# Side-chain replacements in a nanobody against molybdopterin synthase

The target was the molybdopterin synthase catalytic subunit from Rhodobacterales: MSAPATGLRVVVQEAPFDFGAECAAFAEGRTDMGAVVTFAGMVRDDTGTLDAMEIEHYPGMTERALEGIAAEAQARWSLGEVLVIHRYGRMAPGERIMMVATAAPTAATPSRRPNT

The starting nanobody, numbered sequentially rather than by an antibody scheme: EVQLVESGGGLVQPGGSLRLSCAASGRTSSNYAMGWYRQAPGKGRELVAGIASGLGLTGYADSVKGRFTISRDNAKNTLYLQMNSLRPEDTAVYYCAFSDNPFGFRFRGGYDYWGQGTLVTVSS

Structure prediction before any mutation:
């Protein structure tokens, strides 16, 4: 099954992503969303000795695992949009390795109340 | 609580191989991340390799890429580090570490649990 879930986008890529541009474009035009949360993960060098990390992934498996995690979060917190970008390959300290963006209504929606 | 016990260290000649093991107990989630760190005398602790097996992700410090392989046997709850083509600069105490955040293990957060370490000496 290759079709994405509504409002769910998972990308696994070698190339860097532009965090600012991705955040600016995320949930653009969604007038039914009241809150957006974004974050990015960084390669850190806690001791100053790390030249680079090489991140390997299993094609297909990594995408499916991330899609599953994102879909669970989408259902649990009633998220309208979820974006996950995760890199692989060689990265130096200070590079962004992944990002997550989520959008949700600001409070409960009618779909979260089983009696309505 | 998580307990980590490393084994498999020892003395080996340059070009040789060793396999380190880290037995973990008390873990409850397949999303947990584990990794290996090493500390040479007089130096800081550095990341060697990490794995989030539920995500199909592994990471290696550039200094060991192509020589070391991290793997996990979920049935035995055991983390391995296969070290090949060993060099004198690989001499260090190797520590197993565990994080309950599968994304934060290698790049964002501290580790919640550490093993006692196992000494690897590469010398002729």
């Amino acid at each position: 099954m290759s079709a994405p879930a509504t409002g769910l986008r998972v990308v696994v890529q070698e190339a860097p992503f532009d965090f600012g541009a991705e955040c600016a474009a995320f949930a653009e035009g969604r007038t039914d969303m009241g809150a957006v949360v974004t974050f990015a993960g960084m390669v850190r060098d806690d001791t100053g000795t790390l030249d680079a990390m090489e991140i390997e992934h299993y094609p297909g498996m990594t995408e499916r695992a991330l899609e599953g995690i994102a879909a669970e979060a989408q259902a649990r917190w009633s998220l309208g949009e979820v974006l996950v970008i995760h890199r692989y390959g060689r990265m130096a300290p200070g590079e962004r390795i992944m990002m997550v963006a989520t959008a949700a209504p600001t409070a409960a929606t009618p779909s979260r109340r089983p009696n309505t | 609580e998580v307990q980590l016990v490393e084994s498999g260290g020892g003395l080996v000649q340059p070009g040789g191989s060793l396999r380190l093991s880290c037995a973990a107990s008390g873990r409850t989630s397949s999303n947990y991340a584990m990794g290996w760190y090493r500390q040479a005398p007089g130096k800081g602790r550095e990341l060697v390799a990490g794995i989030a097996s539920g995500l199909g992700l592994t990471g290696y410090a550039d200094s060991v890429k192509g020589r070391f392989t991290i793997s996990r046997d979920n049935a035995k709850n055991t983390l391995y580090l296969q070290m090949n083509s060993l060099r004198p600069e690989d001499t260090a105490v190797y520590y197993c570490a565990f994080s309950d955040n599968p994304f934060g293990f290698r790049f964002r957060g501290g580790y919640d649990y550490w093993g006692q370490g196992t000494l690897v000496t590469v010398s002729s």

All structures and binding changes here were predicted by computation, and none was checked by measurement.

1. The replacements L55F, G56R and F107V were predicted to reduce affinity. In the binder's CDR2, L55 had rested against the target's helical A65, L66 and I69, while G56 made backbone hydrogen bonds to target Y58 and T62. In CDR3, F107 had covered target V43, M53 and I97. The variant could not be placed reliably, so its contacts offered no explanation.

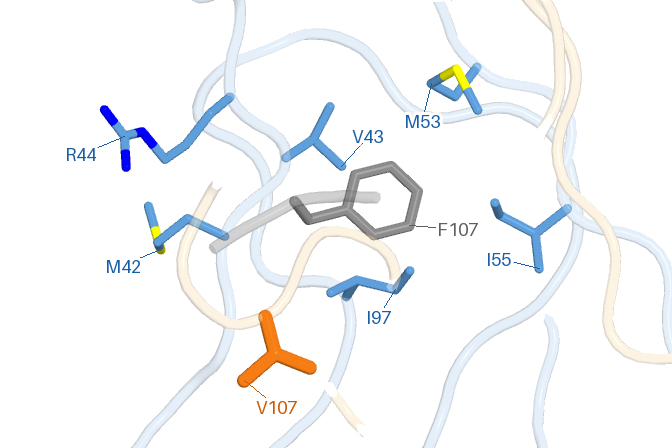
F107V overlaid on the earlier pose near target V43, M53 and I97, with the old side chain gray, the new one orange and target residues blue. Throughout, dashed lines are the polar contacts of just the one model drawn; only those that persist from model to model count as bonds in the text.

2. With G54R and F107I built into the starting design, the target was expected to find it a looser partner. Binder G54, in CDR2, had only grazed target M61 and A65. Arginine added bulk and charge beside that helix, and isoleucine removed the ring at binder 107. Either might have hurt, but no dependable pose emerged.

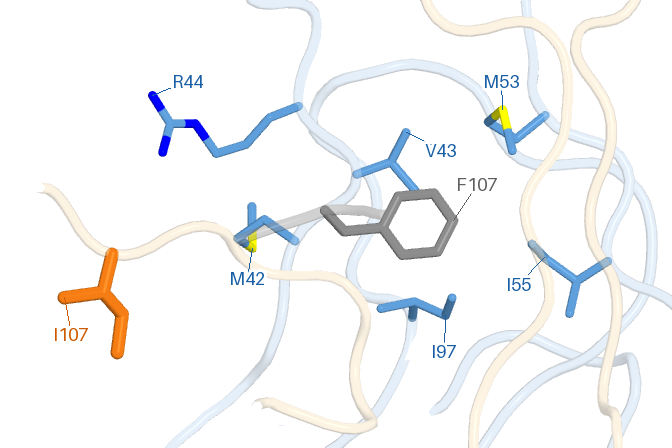
F107I overlaid on the earlier pose near target V43, M53 and I97.

3. Swapped into the incumbent, L55R and F103L impaired predicted binding. F103, in the binder's CDR3, had lain against target L66, H86 and M98. Leucine kept that position hydrophobic, whereas arginine at binder 55 brought charge to a nonpolar helix face. The charge seemed the likelier culprit, although the pose was too uncertain to show it.

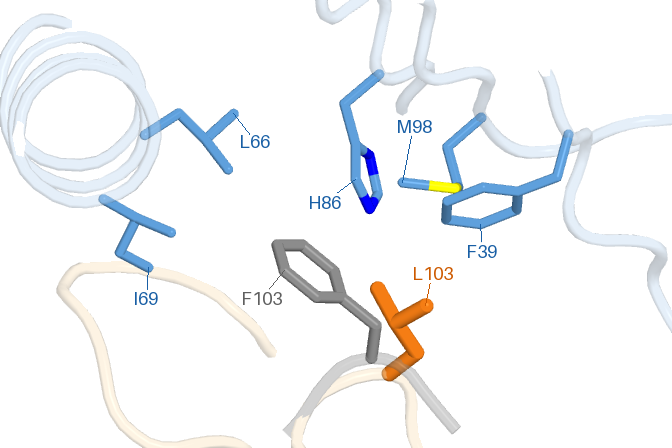
F103L overlaid on the earlier pose near target L66, H86 and M98.

4. After L57K, F103K and F107E, computed binding fell sharply. The binder's L57, in CDR2, had nestled against target H57, T62 and H86. All three replacements put charges where hydrophobic side chains had met the target, and stripping water from a charge is costly without a partner for it. That remained an inference, as the variant found no convincing pose.

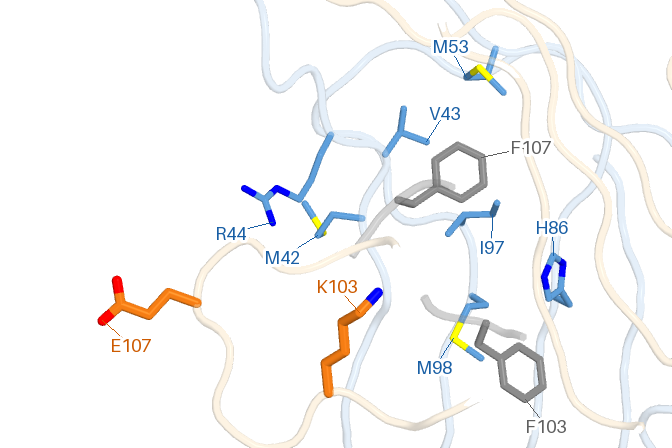
F107E and F103K overlaid on the earlier pose near target V43, M53, H86, I97 and M98.

5. The pair F107Y and R108S was predicted to enhance affinity. Binder residue 107 left target V43, M53 and I97 and settled against the loop residue R44. Next door, binder R108 had merely brushed that target arginine, while the new serine hydrogen-bonded to target D46. Removing a positive charge near R44 and meeting a polar loop with polar groups may both have helped. This design became the incumbent.

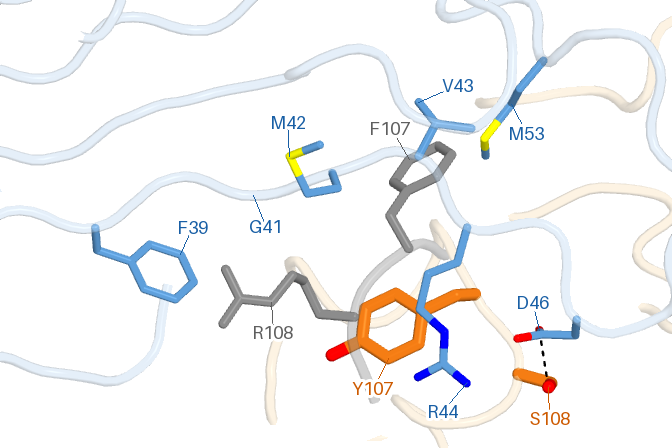
F107Y and R108S near target V43, R44, D46 and M53.

6. Given F103I and Y107F, the binder was expected to be an essentially unchanged partner for the target. Binder F103 had reached target L66, H86, M98 and T116, and isoleucine kept only M98. Phenylalanine at binder 107 moved from target R44 to M53 and I55, and the bond from binder S108 to target D46 disappeared. The new hydrophobic contacts perhaps offset the losses. The incumbent stayed.

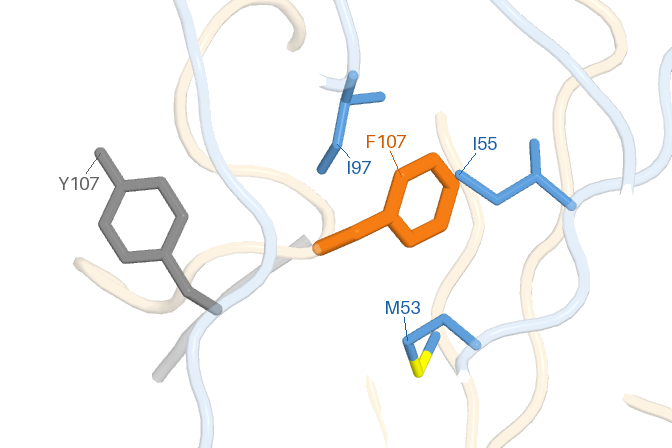
Y107F near target M53, I55 and I97, with the old binder overlaid on the new pose.

7. Introduced together into CDR3, P102F, F103L and R106P boosted predicted binding. Binder P102 had made no lasting contact, but phenylalanine reached target L66 and I69. Binder L103 held on to target M98 and exchanged its other partners for F39 and P114. Binder R106 had lain across target M53 and I97, and proline sat on I55 and I97. Elsewhere, the binder's N31 in CDR1 gained target I69, and its F105 lost M53. Better coverage of the helix, less charge on a hydrophobic strand surface and a stiffer loop were all plausible contributors. All three replacements joined the incumbent.

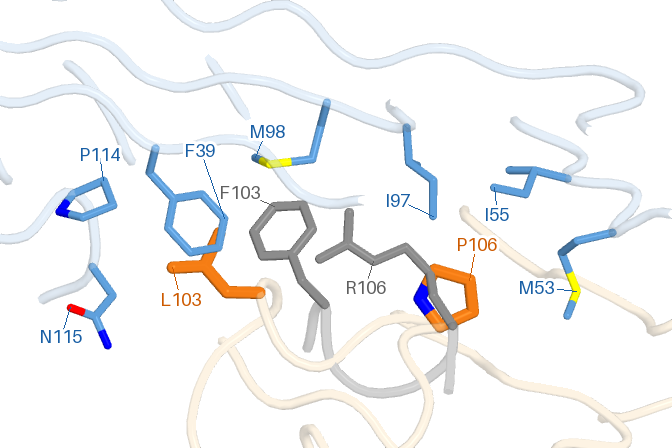
F103L and R106P near target F39, I55, I97, M98 and P114.

8. Following G59N, N101D and P106G, modelled binding was greatly reduced. Asparagine at binder 59, in CDR2, pressed on target M53 and I55, which glycine had only skimmed. In CDR3, D101 lost a faint contact with target N115, and G106 gave up proline's hold on target I55 and I97. The pose shifted, and a hydrogen bond from binder T58 to target E56 went missing. Crowding at 59 or a floppier CDR3 could have been responsible.

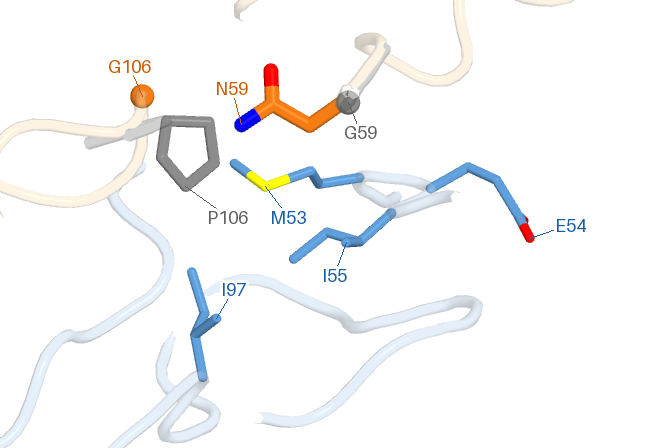
G59N and P106G near target M53, E54, I55 and I97.

9. The set G56D, T58R and F105Y was predicted to be strongly affinity-reducing. Binder D56 touched target Y58 but lost glycine's backbone bond to it. Binder R58 kept the backbone pairing with target E56, yet dropped threonine's additional hydrogen bond and formed no salt bridge. In CDR3, F105 had rested on target I55 and H86, whereas tyrosine only grazed F39. Each position had surrendered something.

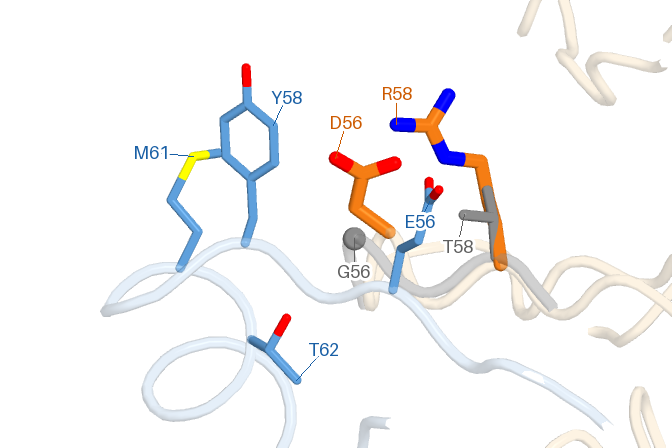
G56D and T58R near target E56, Y58, M61 and T62.

10. With F102Y, F105Y and S108V, the target was predicted to find the binder a looser partner. Neither tyrosine kept a stable contact, leaving target L66, I69, I55 and H86 without these rings, and binder N31 also lost I69. Binder S108 by then only brushed target R44, and valine did little more along M42, V43 and R44. The added hydroxyls probably suited these largely nonpolar sites poorly.

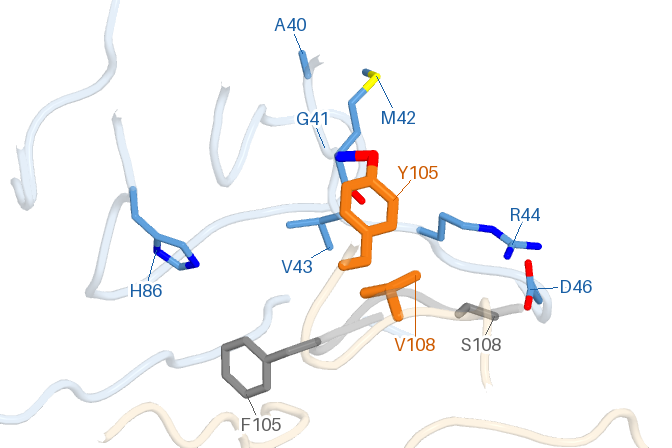
S108V and F105Y near target M42, V43, R44 and H86.

11. Placed in the incumbent, T58D and F105W severely impaired computed binding. Binder D58 preserved the backbone pairing with target E56, but traded threonine's extra hydrogen bond for a negative charge beside that glutamate. Binder W105 left target I55 and H86 and scarcely reached I97. Charge repulsion and an oversized ring were both reasonable explanations.

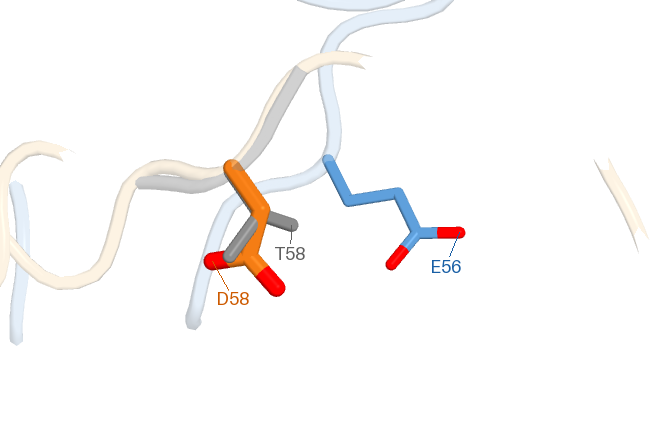
T58D beside target E56.

12. After the CDR2 replacements G56I, T58Y and G59L, predicted binding dropped steeply. Binder I56 met target Y58 and M61 and made a backbone bond to T62, while binder L59 and L55 picked up target I55 and I69, respectively. However, the binder lost its backbone bond to target Y58, threonine's extra bond to E56, and the contact of framework L47 with M53. The added bulk may have disturbed the close pairing along the target's strand.

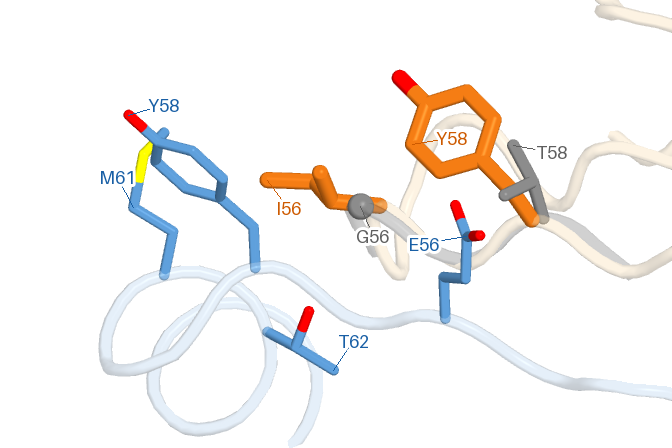
G56I and T58Y near target E56, Y58, M61 and T62.

13. The combination G54L, Y107F and D112Q was predicted to weaken affinity greatly. None of these binder positions had been in firm contact: G54 skimmed target M61 and A65, Y107 skimmed M42 and I97, and D112 in CDR3 had no steady partner. No trustworthy pose was obtained. Since Y107F had been part of a neutral pair in round 6, suspicion leaned toward the other two, perhaps because the CDR2 turn needed its glycine.

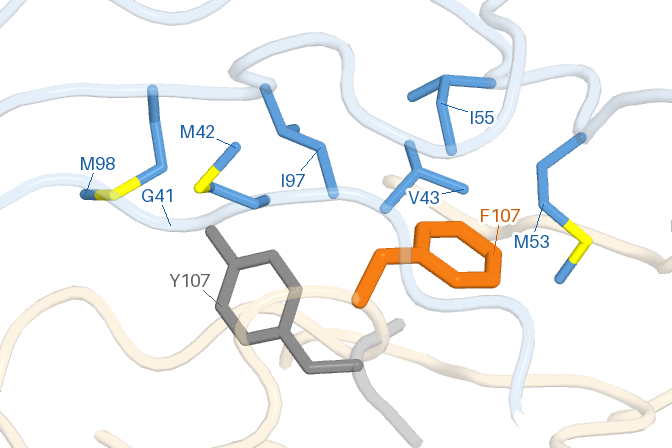
Y107F near target M42, M53, I55 and I97.

14. Carrying L103A, F105Y and Y107N, the binder was expected to be a far looser partner. Its A103 abandoned target F39, M98 and P114 for a glancing touch on T116. Binder Y105 stayed on target H86 and hydrogen-bonded to it, but lost I55. Binder N107 remained peripheral, and N31 lost target I69. The new hydrogen bond apparently could not pay for the missing hydrophobic contact.

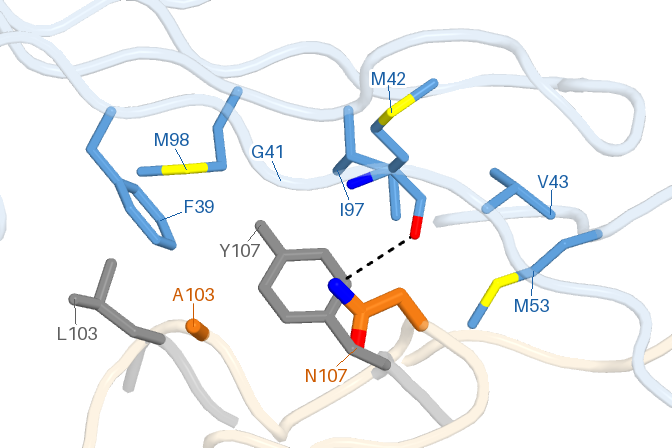
Y107N and L103A near target F39, M42, V43, M53 and M98.

15. Swapped into the incumbent, N101T and F105Y lowered predicted binding. Threonine at binder 101 brushed target N115 just as asparagine had. The clearer change was at binder 105, where tyrosine kept target H86 but exchanged I55 for M98. Every tyrosine modelled there had lost I55, suggesting that phenylalanine fitted the site better, though that replacement was never tried alone.

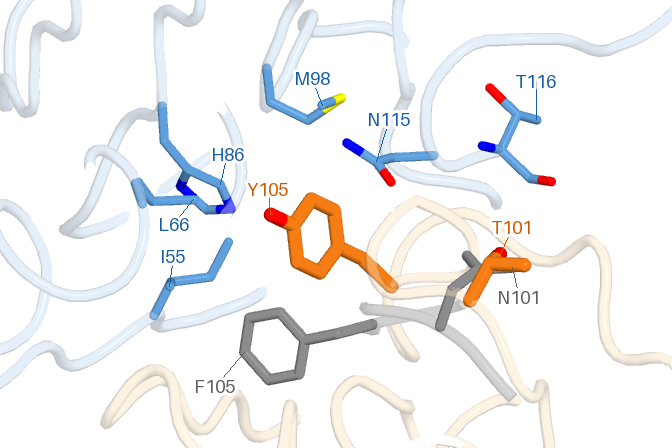
F105Y and N101T near target I55, H86, M98 and N115.

16. With G56Y and F102I, computed binding was about the same. Unlike aspartate or isoleucine, tyrosine at binder 56 preserved the backbone bond to target Y58. It also leaned on target Y58 and M61 and gained a backbone bond to T62. Binder I102 kept target I69 but lost L66, while binder L55 gained I69. The CDR2 gains may have balanced the smaller side chain at 102. The incumbent was retained.

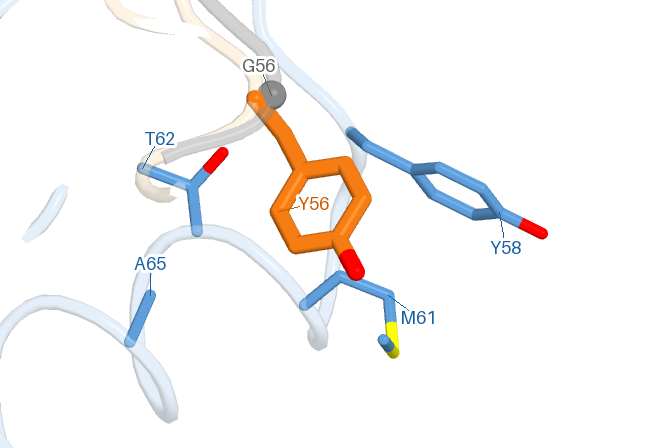
G56Y near target Y58, M61, T62 and A65.

17. The trio G54R, L55I and T58A was predicted to cut affinity sharply. Binder R54 reached target I69 and formed a salt bridge with E72. But binder I55 kept only target L66, losing A65 and the backbone bond to T62, and binder A58 retained only its backbone pairing with target E56. The binder's N31, G56 and L57 lost target I69, Y58 and H57, respectively, although its L57 and Y60 gained target I55 and E56. The salt bridge seemingly did not compensate for a rearranged CDR2.

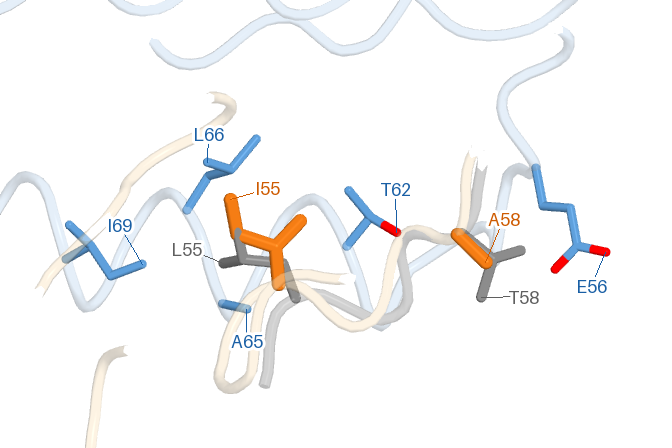
L55I and T58A near target E56, T62, A65 and L66.

18. With L55I, L57N and Y107Q, the target was expected to find a much looser partner. The binder's two leucines had covered target A65, L66, H57, T62 and H86, while its Y107 had been marginal. Branching nearer the backbone at 55 and polarity at 57 could each have spoiled the fit, but the variant's placement was too doubtful to tell.

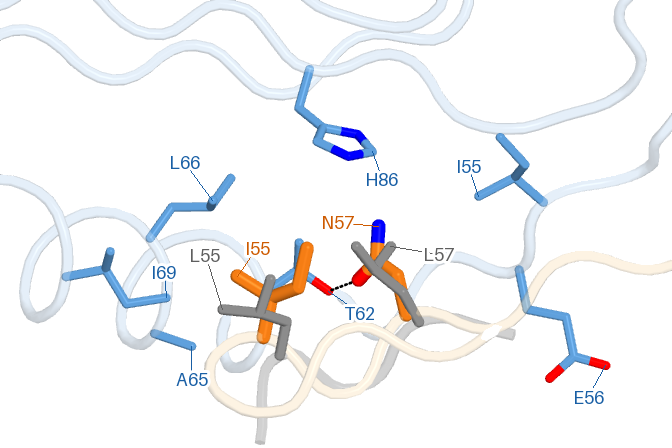
L55I and L57N near target I55, T62, A65, L66 and H86.

19. Added to the incumbent, P106W and Y107Q impaired modelled binding. Tryptophan at binder 106 kept target I97 but traded I55 for M53, the same partners arginine once had. Binder Q107 only grazed target M42. Losing proline's compact fit or its restraint on the loop was a plausible cause, although the glutamine could not be excluded.

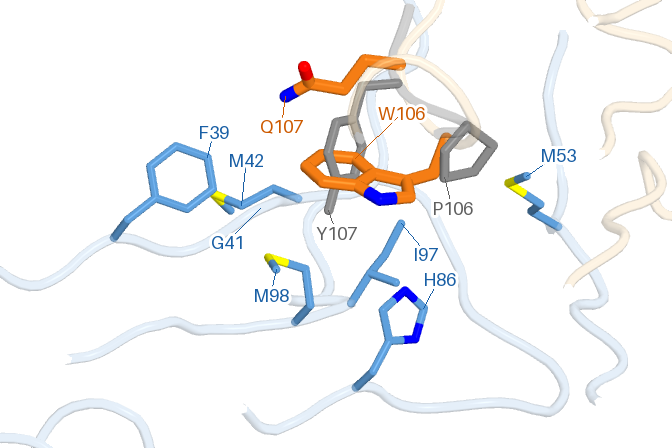
P106W and Y107Q near target M42, M53 and I97.

The best design overall came from round 7 and carried P102F, F103L, R106P, F107Y and R108S. Its predicted binding was far better than that of the start, with moderate confidence in the modelled interface.

Its sequence was: EVQLVESGGGLVQPGGSLRLSCAASGRTSSNYAMGWYRQAPGKGRELVAGIASGLGLTGYADSVKGRFTISRDNAKNTLYLQMNSLRPEDTAVYYCAFSDNFLGFPYSGGYDYWGQGTLVTVSS

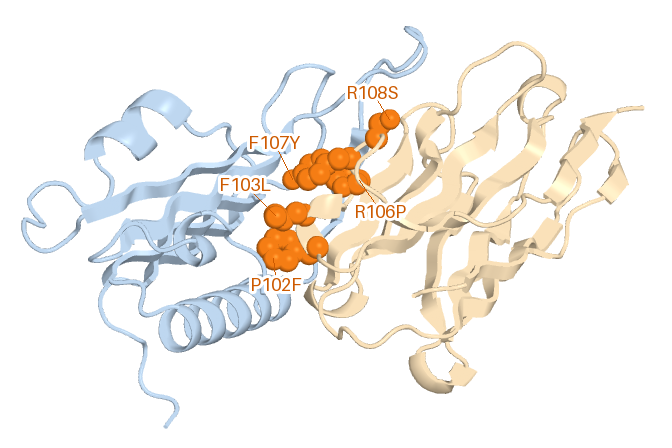
The final complex, with the target pale blue, the binder pale orange and side chains that differ from the start as orange spheres.

For this target, the predictions favored backbone pairing along an exposed strand, with hydrophobic cover beside it. The binder's G56, T58, Y60 and D62 paired with target Y58, E56, E54 and A52. Threonine at binder 58 added a further hydrogen bond to target E56, and framework D62 and K65 made salt bridges with target R90 and E56. Leucines at binder 55 and 57 covered the target's helix and nearby histidines, and framework L47 covered target M53.

In CDR3, the favored side chains were nonpolar and well matched in size: F102 against target L66 and I69, L103 against F39, M98 and P114, F105 against I55 and H86, and P106 against I55 and I97. Binder Y107 and S108 arrived with a predicted gain but ended at the margin of the interface.

The predictions argued against charges at the hydrophobic positions, an acid at binder 58, larger residues at binder 54 and 59, tyrosine or tryptophan at 105, and shrinking 103 to alanine. Because replacements always came in groups, these preferences were inferred from combinations. An added salt bridge or hydrogen bond was no guarantee of better predicted binding when existing contacts were lost along the way.